A protein surface that mixes aromatic rings with charged groups sets a binder a double problem. The rings offer broad faces to pack against, while the charges among them need suitable partners if they are to give up their surrounding water. The site considered here is of this kind, formed largely by β-strands bearing tryptophan, tyrosine, arginine and acidic residues. It belongs to a protein, or perhaps a single domain of one, encoded by plasmid pRGI00460 of an uncultured bacterium.

The target sequence is: MDVVIRDAKTIEEFKNRRADMEQRATHYYETHRAACEDWRDGEPSRALYSWDGSFIVEYTSGRWWHYRDTSSGVEWY

The starting binder is an antibody Fv: VH: EVQLQQSGPELVKPGASVKVSCKASGYSFTSSLFYWVKQSHGKSLEWIGYIIAALGSTSYNQKFKGKATLTVDKSSSTAFMHLNSLTSEDSAVYYCARRITQTPEPFIYWGQGTSVTVSS VL: DIVLTQSPASLAVSLGQRATISCKASQSLFSYENNLLNWYQQKPGQPPKLLIYAASNLQSAIPARFSGSGSGTDFTLNIHPVQEEDAATYYCQQLRQDPYTFGGGTKLEIK

Co-folded model of the target and the binder:
């Protein structure tokens, strides 16, 4: 899984942000897939923060989902 | 050919309700987030809330909770905003906007607006 | 709620000159890697049109004479050179925190 990181100032910052983003992408993937009867998007291939502040996970199907945490759980769109 | 077509102007009495429609074409309907925005005459844009077409889940500006209700109808590819208990303060142009969610790009399409006039 | 304060409320600019519009946020709009601010143009009787997203990114099909800058709480929209068709009202919108509020608008007139 590739991650997109901009403006990291140190190697340590880059590594920490990559690890956080990979963990976040995995969490969103597992939560979303578990809510679907027939998951058809495959596995995470790329992750980034969007221009609107949402977290994006691209899947091997080519599908992009936007994710946000809410008080009632994870939303995707 | 992405299009958003909003319903026509509404002239209503205080206390009435209106339902503004926003019919979408182009892209899959469920690959959308629909925003709703109010603009009183000569004033700024005011955020009402949004609805996620795939999930039907909503978020509202606290100011509009109890006033506005957002829904979607997947079979007609239409988003709706219901405004209840109308007063003269609800007179405005209301916009829907469609955010395409299948891509990371900021593809946002706006409807033409629906004028709602509340007069006694 | 995050308050966006635009200035000036209106301005008149000669054809070919520079228009500069300010948007100031009551709290930082920076989140992770982005400044979550959009700029819109609205002409009378028309819906808003997105010009700039994430503070400085030019939307597809928008002329390069429009540019956005700033970070944190202070943001600027620049139009240079100003053309006749740029007469409109301009709004900033923050996407940092729901509700996603707008600024009060800045009306641009061409002298």
């Amino acid at each position: 899984m590739d991650v997109v990181i901009r403006d990291a100032k140190t190697i340590e910052e880059f590594k920490n942000r990559r690890a956080d983003m990979e963990q976040r992408a995995t969490h969103y993937y597992e939560t979303h897939r578990a809510a679907c009867e027939d998951w058809r998007d495959g596995e995470p291939s790329r992750a980034l923060y969007s221009w609107d502040g949402s977290f994006i996970v691209e899947y091997t199907s080519g599908r992009w989902w936007h994710y946000r945490d809410t008080s009632s759980g994870v939303e995707w769109y | 050919e992405v299009q958003l077509q909003q319903s026509g102007p509404e002239l209503v009495k205080p206390g009435a309700s209106v339902k503004v429609s926003c019919k979408a074409s182009g892209y899959s309907f469920t690959s959308s987030l629909f925003y709703w925005v109010k603009q009183s005459h000569g004033k700024s844009l005011e955020w009402i809330g949004y609805i996620i077409a795939a999930l039907g889940s909503t978020s509202y500006n606290q100011k509009f909770k109890g006033k506005a209700t957002l829904t979607v109808d997947k079979s007609s590819s239409t988003a709706f905003m219901h405004l209840n208990s109308l007063t003269s303060e609800d007179s405005a142009v209301y916009y829907c906007a469609r955010r395409i969610t299948q891509t990371p790009e900021p593809f946002i399409y706006w409807g033409q607006g629906t004028s709602v006039t509340v007069s006694s | 709620d995050i308050v966006l304060t635009q200035s000036p409320a209106s301005l008149a600019v000669s054809l070919g000159q520079r228009a500069t519009i300010s948007c100031k946020a009551s709290q930082s709009l920076f989140s992770y890697e982005n400044n979550l601010l959009n700029w819109y143009q609205q002409k009378p009787g028309q819906p808003p049109k997105l010009l700039i997203y994430a503070a400085s990114n030019l939307q597809s099909a928008i002329p390069a004479r429009f540019s956005g800058s700033g970070s944190g709480t202070d943001f600027t929209l620049n139009i240079h050179p100003v053309q006749e068709e740029d007469a409109a009202t301009y709004y900033c919108q923050q996407l940092r925190q729901d509700p996603y509020t707008f600024g009060g608008g800045t009306k641009l007139e061409i002298k």

Residues are numbered sequentially along each chain, not by an antibody convention. Binder residues are labelled heavy-chain or light-chain, and those without such a label belong to the target. All structures and binding changes described here are computational predictions, not experimental observations. Each step alters the best design so far, called the incumbent, and is judged against it.

Grafting light-chain L36I onto the starting design, the first incumbent, loosens its predicted grip on the target. Leucine at this CDR-L1 position packs against the target's D52 and G53, and isoleucine does the same, so the contacts do not explain the loss. Isoleucine branches closer to the backbone and may fit less comfortably. The leucine stays.

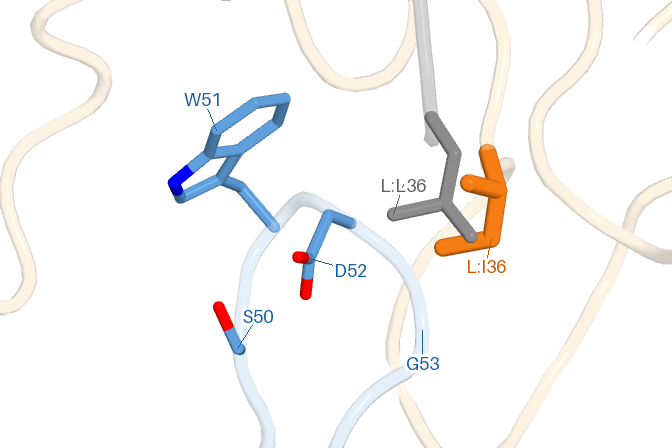
Light-chain L36I beside target S50, W51, D52 and G53, with the old side chain in gray, the new one in orange and target residues in blue. Here and below, any dashes link polar atoms that lie close in one sampled model; the description keeps to bonds found in a majority of the models.

With light-chain Y32G, the binder is predicted to rank alongside the incumbent. The CDR-L1 tyrosine hydrogen-bonds to R24 on a target helix and lies against Y49, whereas glycine only grazes Y49. Elsewhere, heavy-chain Y50 gains packing on E75. That a whole ring can go at no evident cost suggests that its contacts contribute little on balance. The incumbent stands.

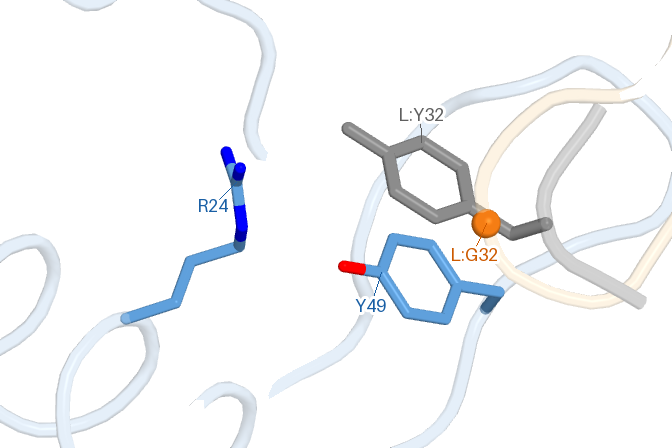
Light-chain Y32G with target R24 and Y49.

It seems from the model that the light-chain N57K variant binds about as strongly as the incumbent. This CDR-L2 asparagine has no lasting contact with the target. Lysine brings a positive charge near R6, and light-chain A54 loses its packing on W51, yet neither change registers overall. Perhaps the flexible lysine remains well hydrated. It is not carried forward.

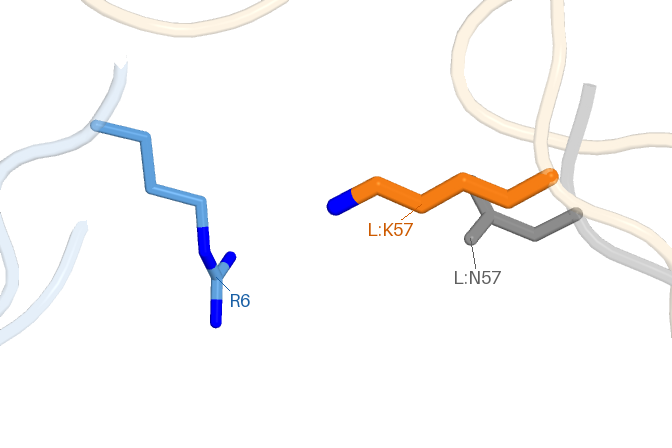
Light-chain N57K with target R6.

Introducing heavy-chain L33R weakens predicted binding. The CDR-H1 leucine rests against the ring of Y77. Arginine preserves that packing and adds a hydrogen bond to Y77, but it also places its charge close to R68. Repulsion, together with the cost of partly burying a charge, probably outweighs the new bond, and the replacement is discarded.

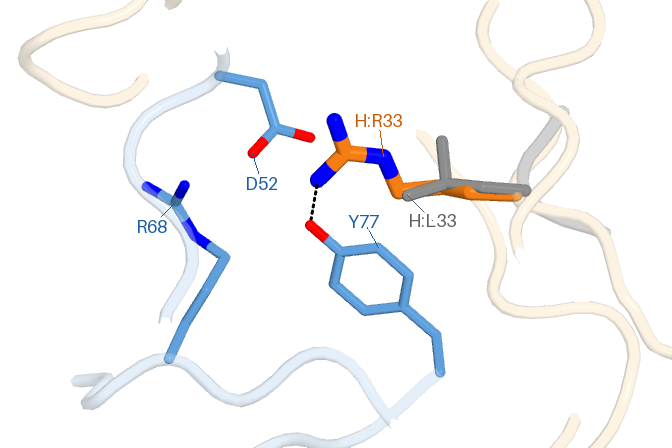
Heavy-chain L33R with target D52, R68 and Y77.

With heavy-chain I52W and P106Y together, the binder ranks far below the incumbent in the prediction. Heavy-chain I52 in CDR-H2 packs on E75 and Y77, and heavy-chain P106 in CDR-H3 packs on W51. The variant cannot be placed on the target with confidence, so its contacts are unknown. Larger rings may crowd these positions, and removing proline may loosen the loop, but neither replacement can be singled out. Both are dropped.

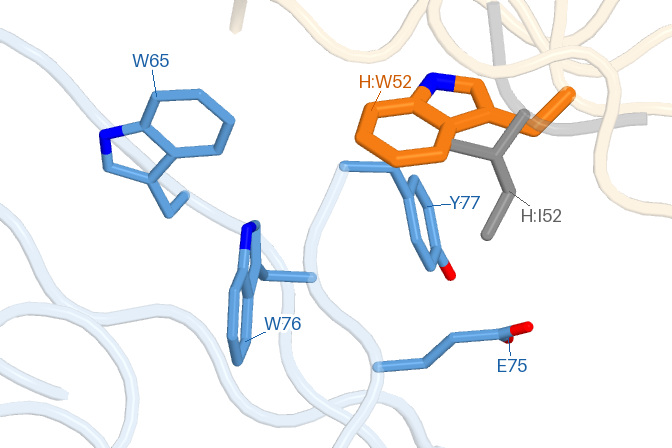
Heavy-chain I52W with target W65, E75, W76 and Y77.

The heavy-chain A54Y variant appears, in the model, to bind more strongly than the incumbent. Alanine at this CDR-H2 position makes no stable contact, while tyrosine reaches W65 and W76 and packs against both. The likely benefit is that an aromatic ring covers nonpolar surface that a methyl group leaves unused. This variant becomes the incumbent.

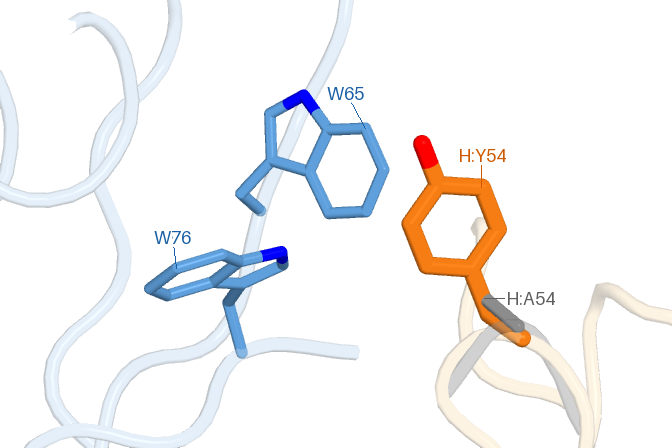
Heavy-chain A54Y with target W65 and W76.

Grafting heavy-chain R99Y onto the new incumbent leaves its predicted grip essentially unchanged. The CDR-H3 arginine packs on W51, forms a salt bridge with D52 and hydrogen-bonds to H66. Tyrosine gives up the salt bridge, but hydrogen-bonds to W51 and H66 and packs on W51 and Y77. Meanwhile, the backbone of heavy-chain P104 loses its bond to W51, and light-chain E33 settles against Y49. Gains and losses apparently cancel, and the replacement is not adopted.

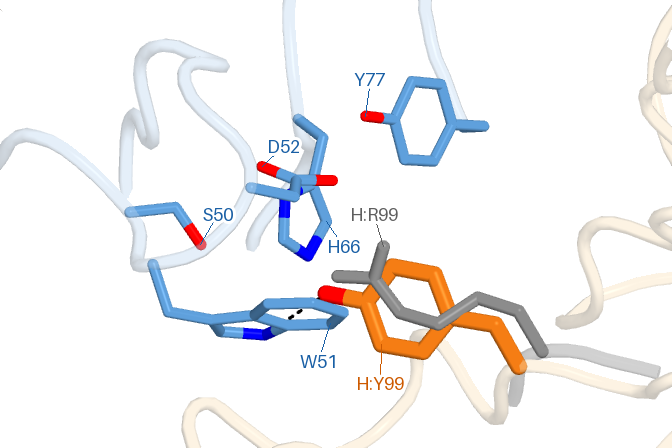
Heavy-chain R99Y with target S50, W51, D52, H66 and Y77.

With heavy-chain Y50L, the computed ranking falls below the incumbent's. The CDR-H2 tyrosine both packs on E75 and hydrogen-bonds to it, whereas leucine merely brushes R68. Heavy-chain S57 takes up bonding to E75, and CDR-H3 gains packing on D52 and H66 while losing the backbone bond from heavy-chain P104 to W51. So much shifts that the cause is uncertain, though branched leucine may be a poor fit for the space the ring vacates. Tyrosine is retained.

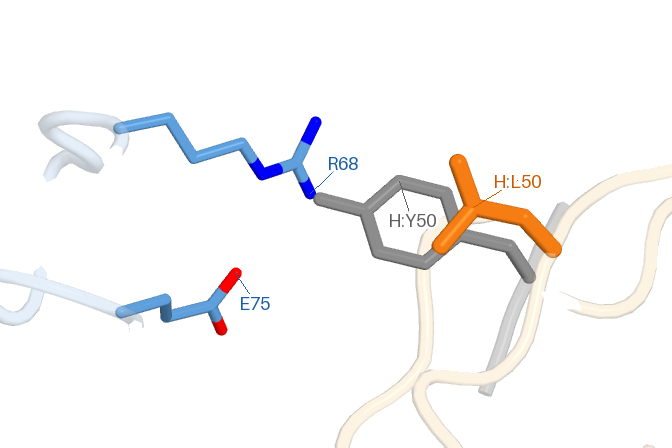
Heavy-chain Y50L with target R68 and E75.

The variant carrying heavy-chain S31D and Q102N is predicted to bind more strongly than the incumbent. In CDR-H1, a serine with no steady partner becomes an aspartate that forms a salt bridge with R63. In CDR-H3, a glutamine that scarcely meets R63 becomes a shorter asparagine that packs against it and hydrogen-bonds to the backbone of W64. Light-chain N34 also gains a bond to the backbone of Y49. Better pairing around R63 plausibly accounts for the gain, though the credit cannot be divided. Both replacements enter the incumbent.

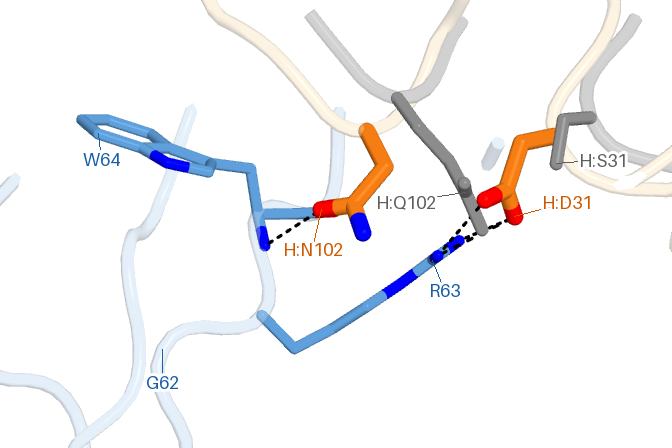
Heavy-chain Q102N and S31D with target G62, R63 and W64.

Grafting heavy-chain L55V and P104T onto the incumbent loosens its modelled grip. The CDR-H2 leucine packs on E75 and W76, and the shorter valine holds neither. Threonine in CDR-H3 keeps the proline's contact with W64 and adds I56. Among other changes, heavy-chain Y54 loses W76 and heavy-chain R99 loses its bond to H66. Poorer coverage of W76 or a less rigid CDR-H3 could be responsible, and neither replacement is kept.

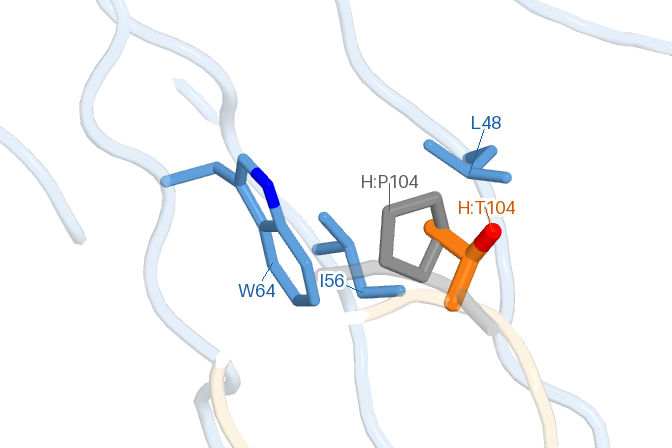
Heavy-chain P104T with target L48, I56 and W64.

With heavy-chain L33I, the binder is expected to rank below the incumbent. Isoleucine packs on Y77 just as leucine does, and the visible losses lie elsewhere. Heavy-chain N102 releases R63 and the W64 backbone, and light-chain N34 releases the Y49 backbone. Branching near the main chain may nudge neighboring loops out of position. Leucine remains.

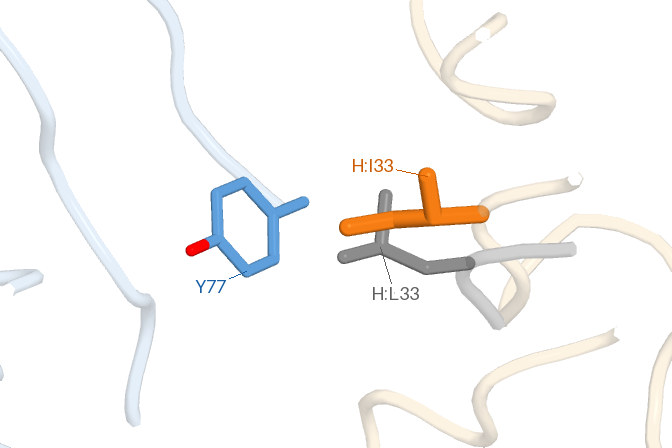
Heavy-chain L33I with target Y77.

It seems from the prediction that the heavy-chain R99Q variant binds more strongly than the incumbent. Arginine pairs with D52, but in this incumbent it also lies near the positive R68. Glutamine keeps the packing on W51 and hydrogen-bonds to D52 without carrying a charge. The bond to H66 goes, as does packing on D52 by this position and by light-chain L36. Relief of repulsion while D52 keeps a partner is a reasonable explanation, and would fit the lack of gain with tyrosine, which is neutral but leaves D52 unengaged. The glutamine joins the incumbent.

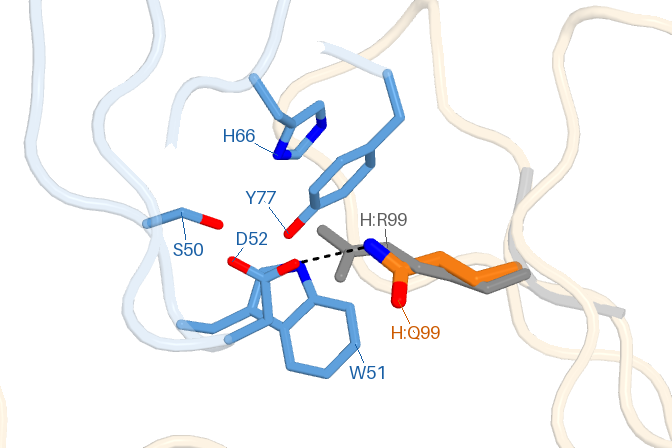
Heavy-chain R99Q with target S50, W51, D52, H66 and Y77.

Adding heavy-chain T101M and light-chain Y32W to the incumbent weakens its predicted hold. Threonine in CDR-H3 packs on Y77 and bonds to H66 through its backbone, while methionine packs on both but loses the bond. Tryptophan keeps the tyrosine's contact with Y49 but not its bond to R24. In addition, heavy-chain L33 comes away from Y77, and heavy-chain Y50 and L55 stop packing on E75. Since glycine also forfeits the R24 bond without penalty, added bulk at either position is the likelier cause. The pair is discarded.

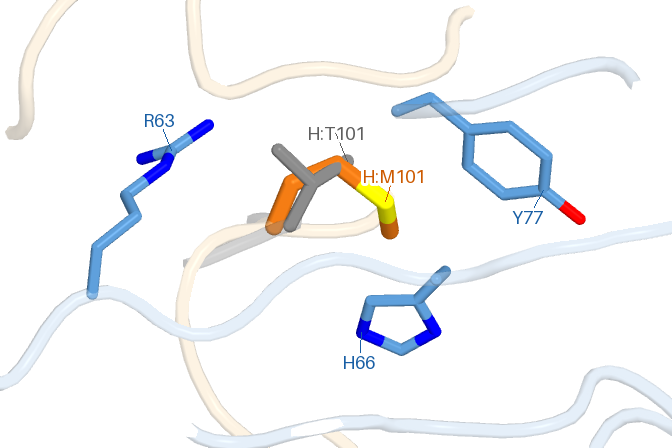
Heavy-chain T101M with target R63, H66 and Y77.

With light-chain A54R, the binder's predicted rank is about level with the incumbent's. Arginine maintains this CDR-L2 position's packing on W51 but approaches the like-charged R6. Light-chain E33 gains a salt bridge with R6 while moving near the acidic D7 and off Y49, and hydrogen bonds from heavy-chain P104 to W51 and from light-chain N34 to S50 lapse. The effects seem to offset one another, and alanine stays.

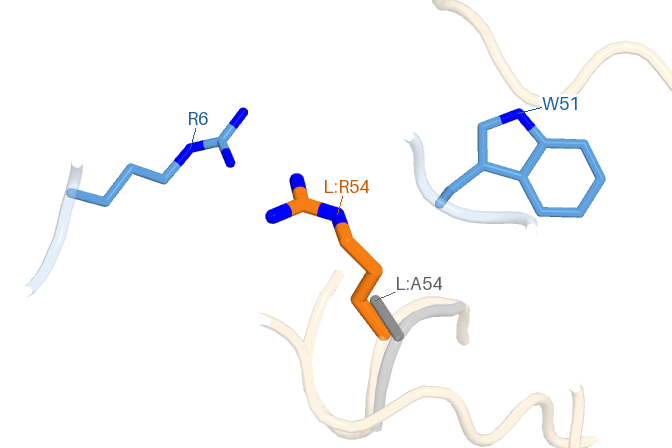
Light-chain A54R with target R6 and W51.

The variant with heavy-chain Q99N and light-chain A54F is computed to bind far less strongly than the incumbent. Both original residues pack on W51, and the glutamine also bonds to D52. No reliable arrangement of the complex emerges, so any explanation is tentative. Asparagine may be too short to reach D52, or a rigid phenyl ring may crowd W51 where flexible arginine can adapt. Neither is carried forward.

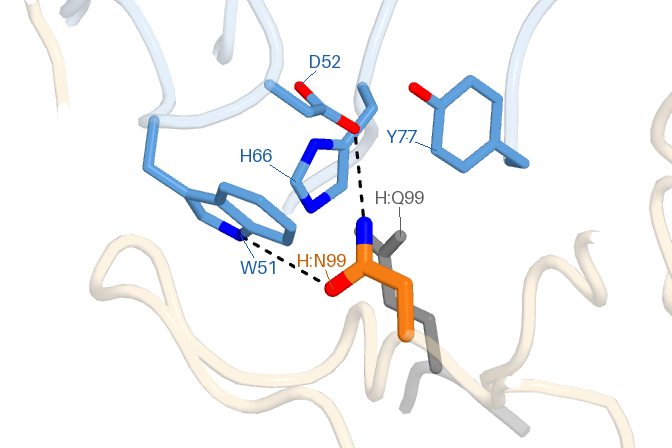
Heavy-chain Q99N with target W51, D52, H66 and Y77.

Grafting heavy-chain Y50M and light-chain Y100F onto the incumbent leaves its predicted grip about the same. Methionine abandons E75 and only skims R68, and heavy-chain S57 again bonds to E75. In CDR-L3, phenylalanine touches R68 as lightly as tyrosine does. The lost E75 contacts therefore seem insufficient to explain the earlier cost of leucine. Methionine may fit better, although the second replacement and the changed incumbent cloud the comparison. Both tyrosines are retained.

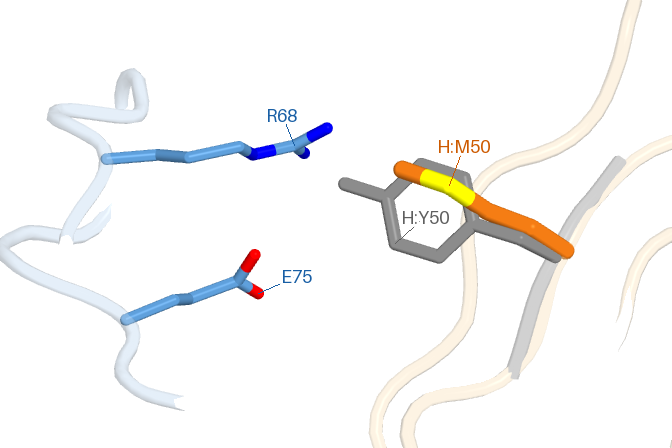
Heavy-chain Y50M with target R68 and E75.

With heavy-chain L33F, the binder is expected to rank alongside the incumbent. Phenylalanine keeps the packing on Y77 and extends it to R68, with no evident net benefit. Taken with arginine and isoleucine, this suggests that the position suits an uncharged, hydrophobic side chain without a β-branch. The incumbent stands.

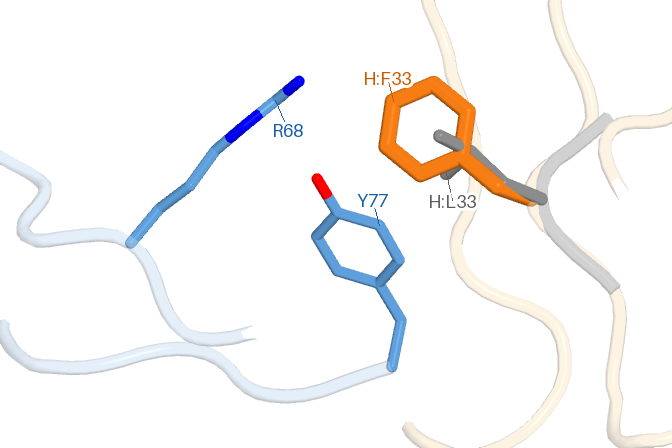
Heavy-chain L33F with target R68 and Y77.

The best design overall thus carries heavy-chain S31D, A54Y, R99Q and Q102N, with the light chain unaltered. It is predicted to bind far better than the starting design, and its interface is modelled with confidence.

Its sequence is: VH: EVQLQQSGPELVKPGASVKVSCKASGYSFTDSLFYWVKQSHGKSLEWIGYIIAYLGSTSYNQKFKGKATLTVDKSSSTAFMHLNSLTSEDSAVYYCARQITNTPEPFIYWGQGTSVTVSS VL: DIVLTQSPASLAVSLGQRATISCKASQSLFSYENNLLNWYQQKPGQPPKLLIYAASNLQSAIPARFSGSGSGTDFTLNIHPVQEEDAATYYCQQLRQDPYTFGGGTKLEIK

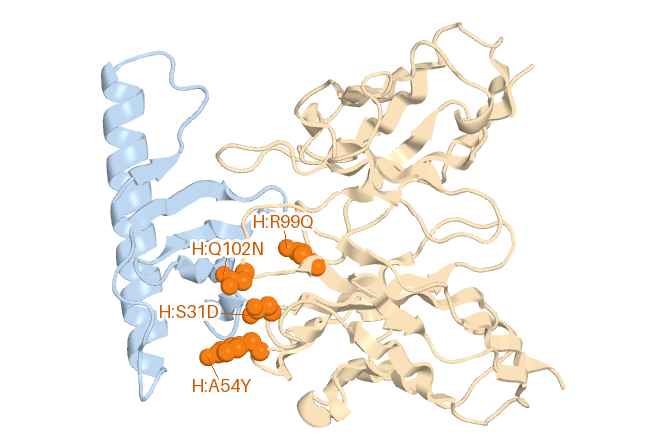
The final complex, with the target in pale blue, the binder in pale orange and side chains that differ from the start as orange spheres.

The predictions favor a binder that covers this target's aromatic rings and meets its charges selectively. W51 is surrounded by heavy-chain Q99, P104, P106 and I108 and by light-chain Y53 and A54. Y77 is covered by heavy-chain L33, I52 and T101, with leucine or phenylalanine preferred at position 33. The W65 and W76 patch favors an aromatic ring at heavy-chain 54, with heavy-chain L55 alongside. Around R63, the favored combination is an acid at heavy-chain 31 and a short amide at heavy-chain 102, while D52 is best met by neutral glutamine at heavy-chain 99. Light-chain E33 and N34 supply polar contacts to R6, R17 and the backbone of Y49 and S50, though their importance is untested. Light-chain positions 32 and 57 appear more forgiving.

The same predictions argue against positive charge near R68, isoleucine at heavy-chain 33 or light-chain 36, and leucine at heavy-chain 50. They also counsel caution over paired changes that put large rings where compact residues already meet W51 or Y77. Added bulk is favored where it reaches target surface that the binder has yet to cover.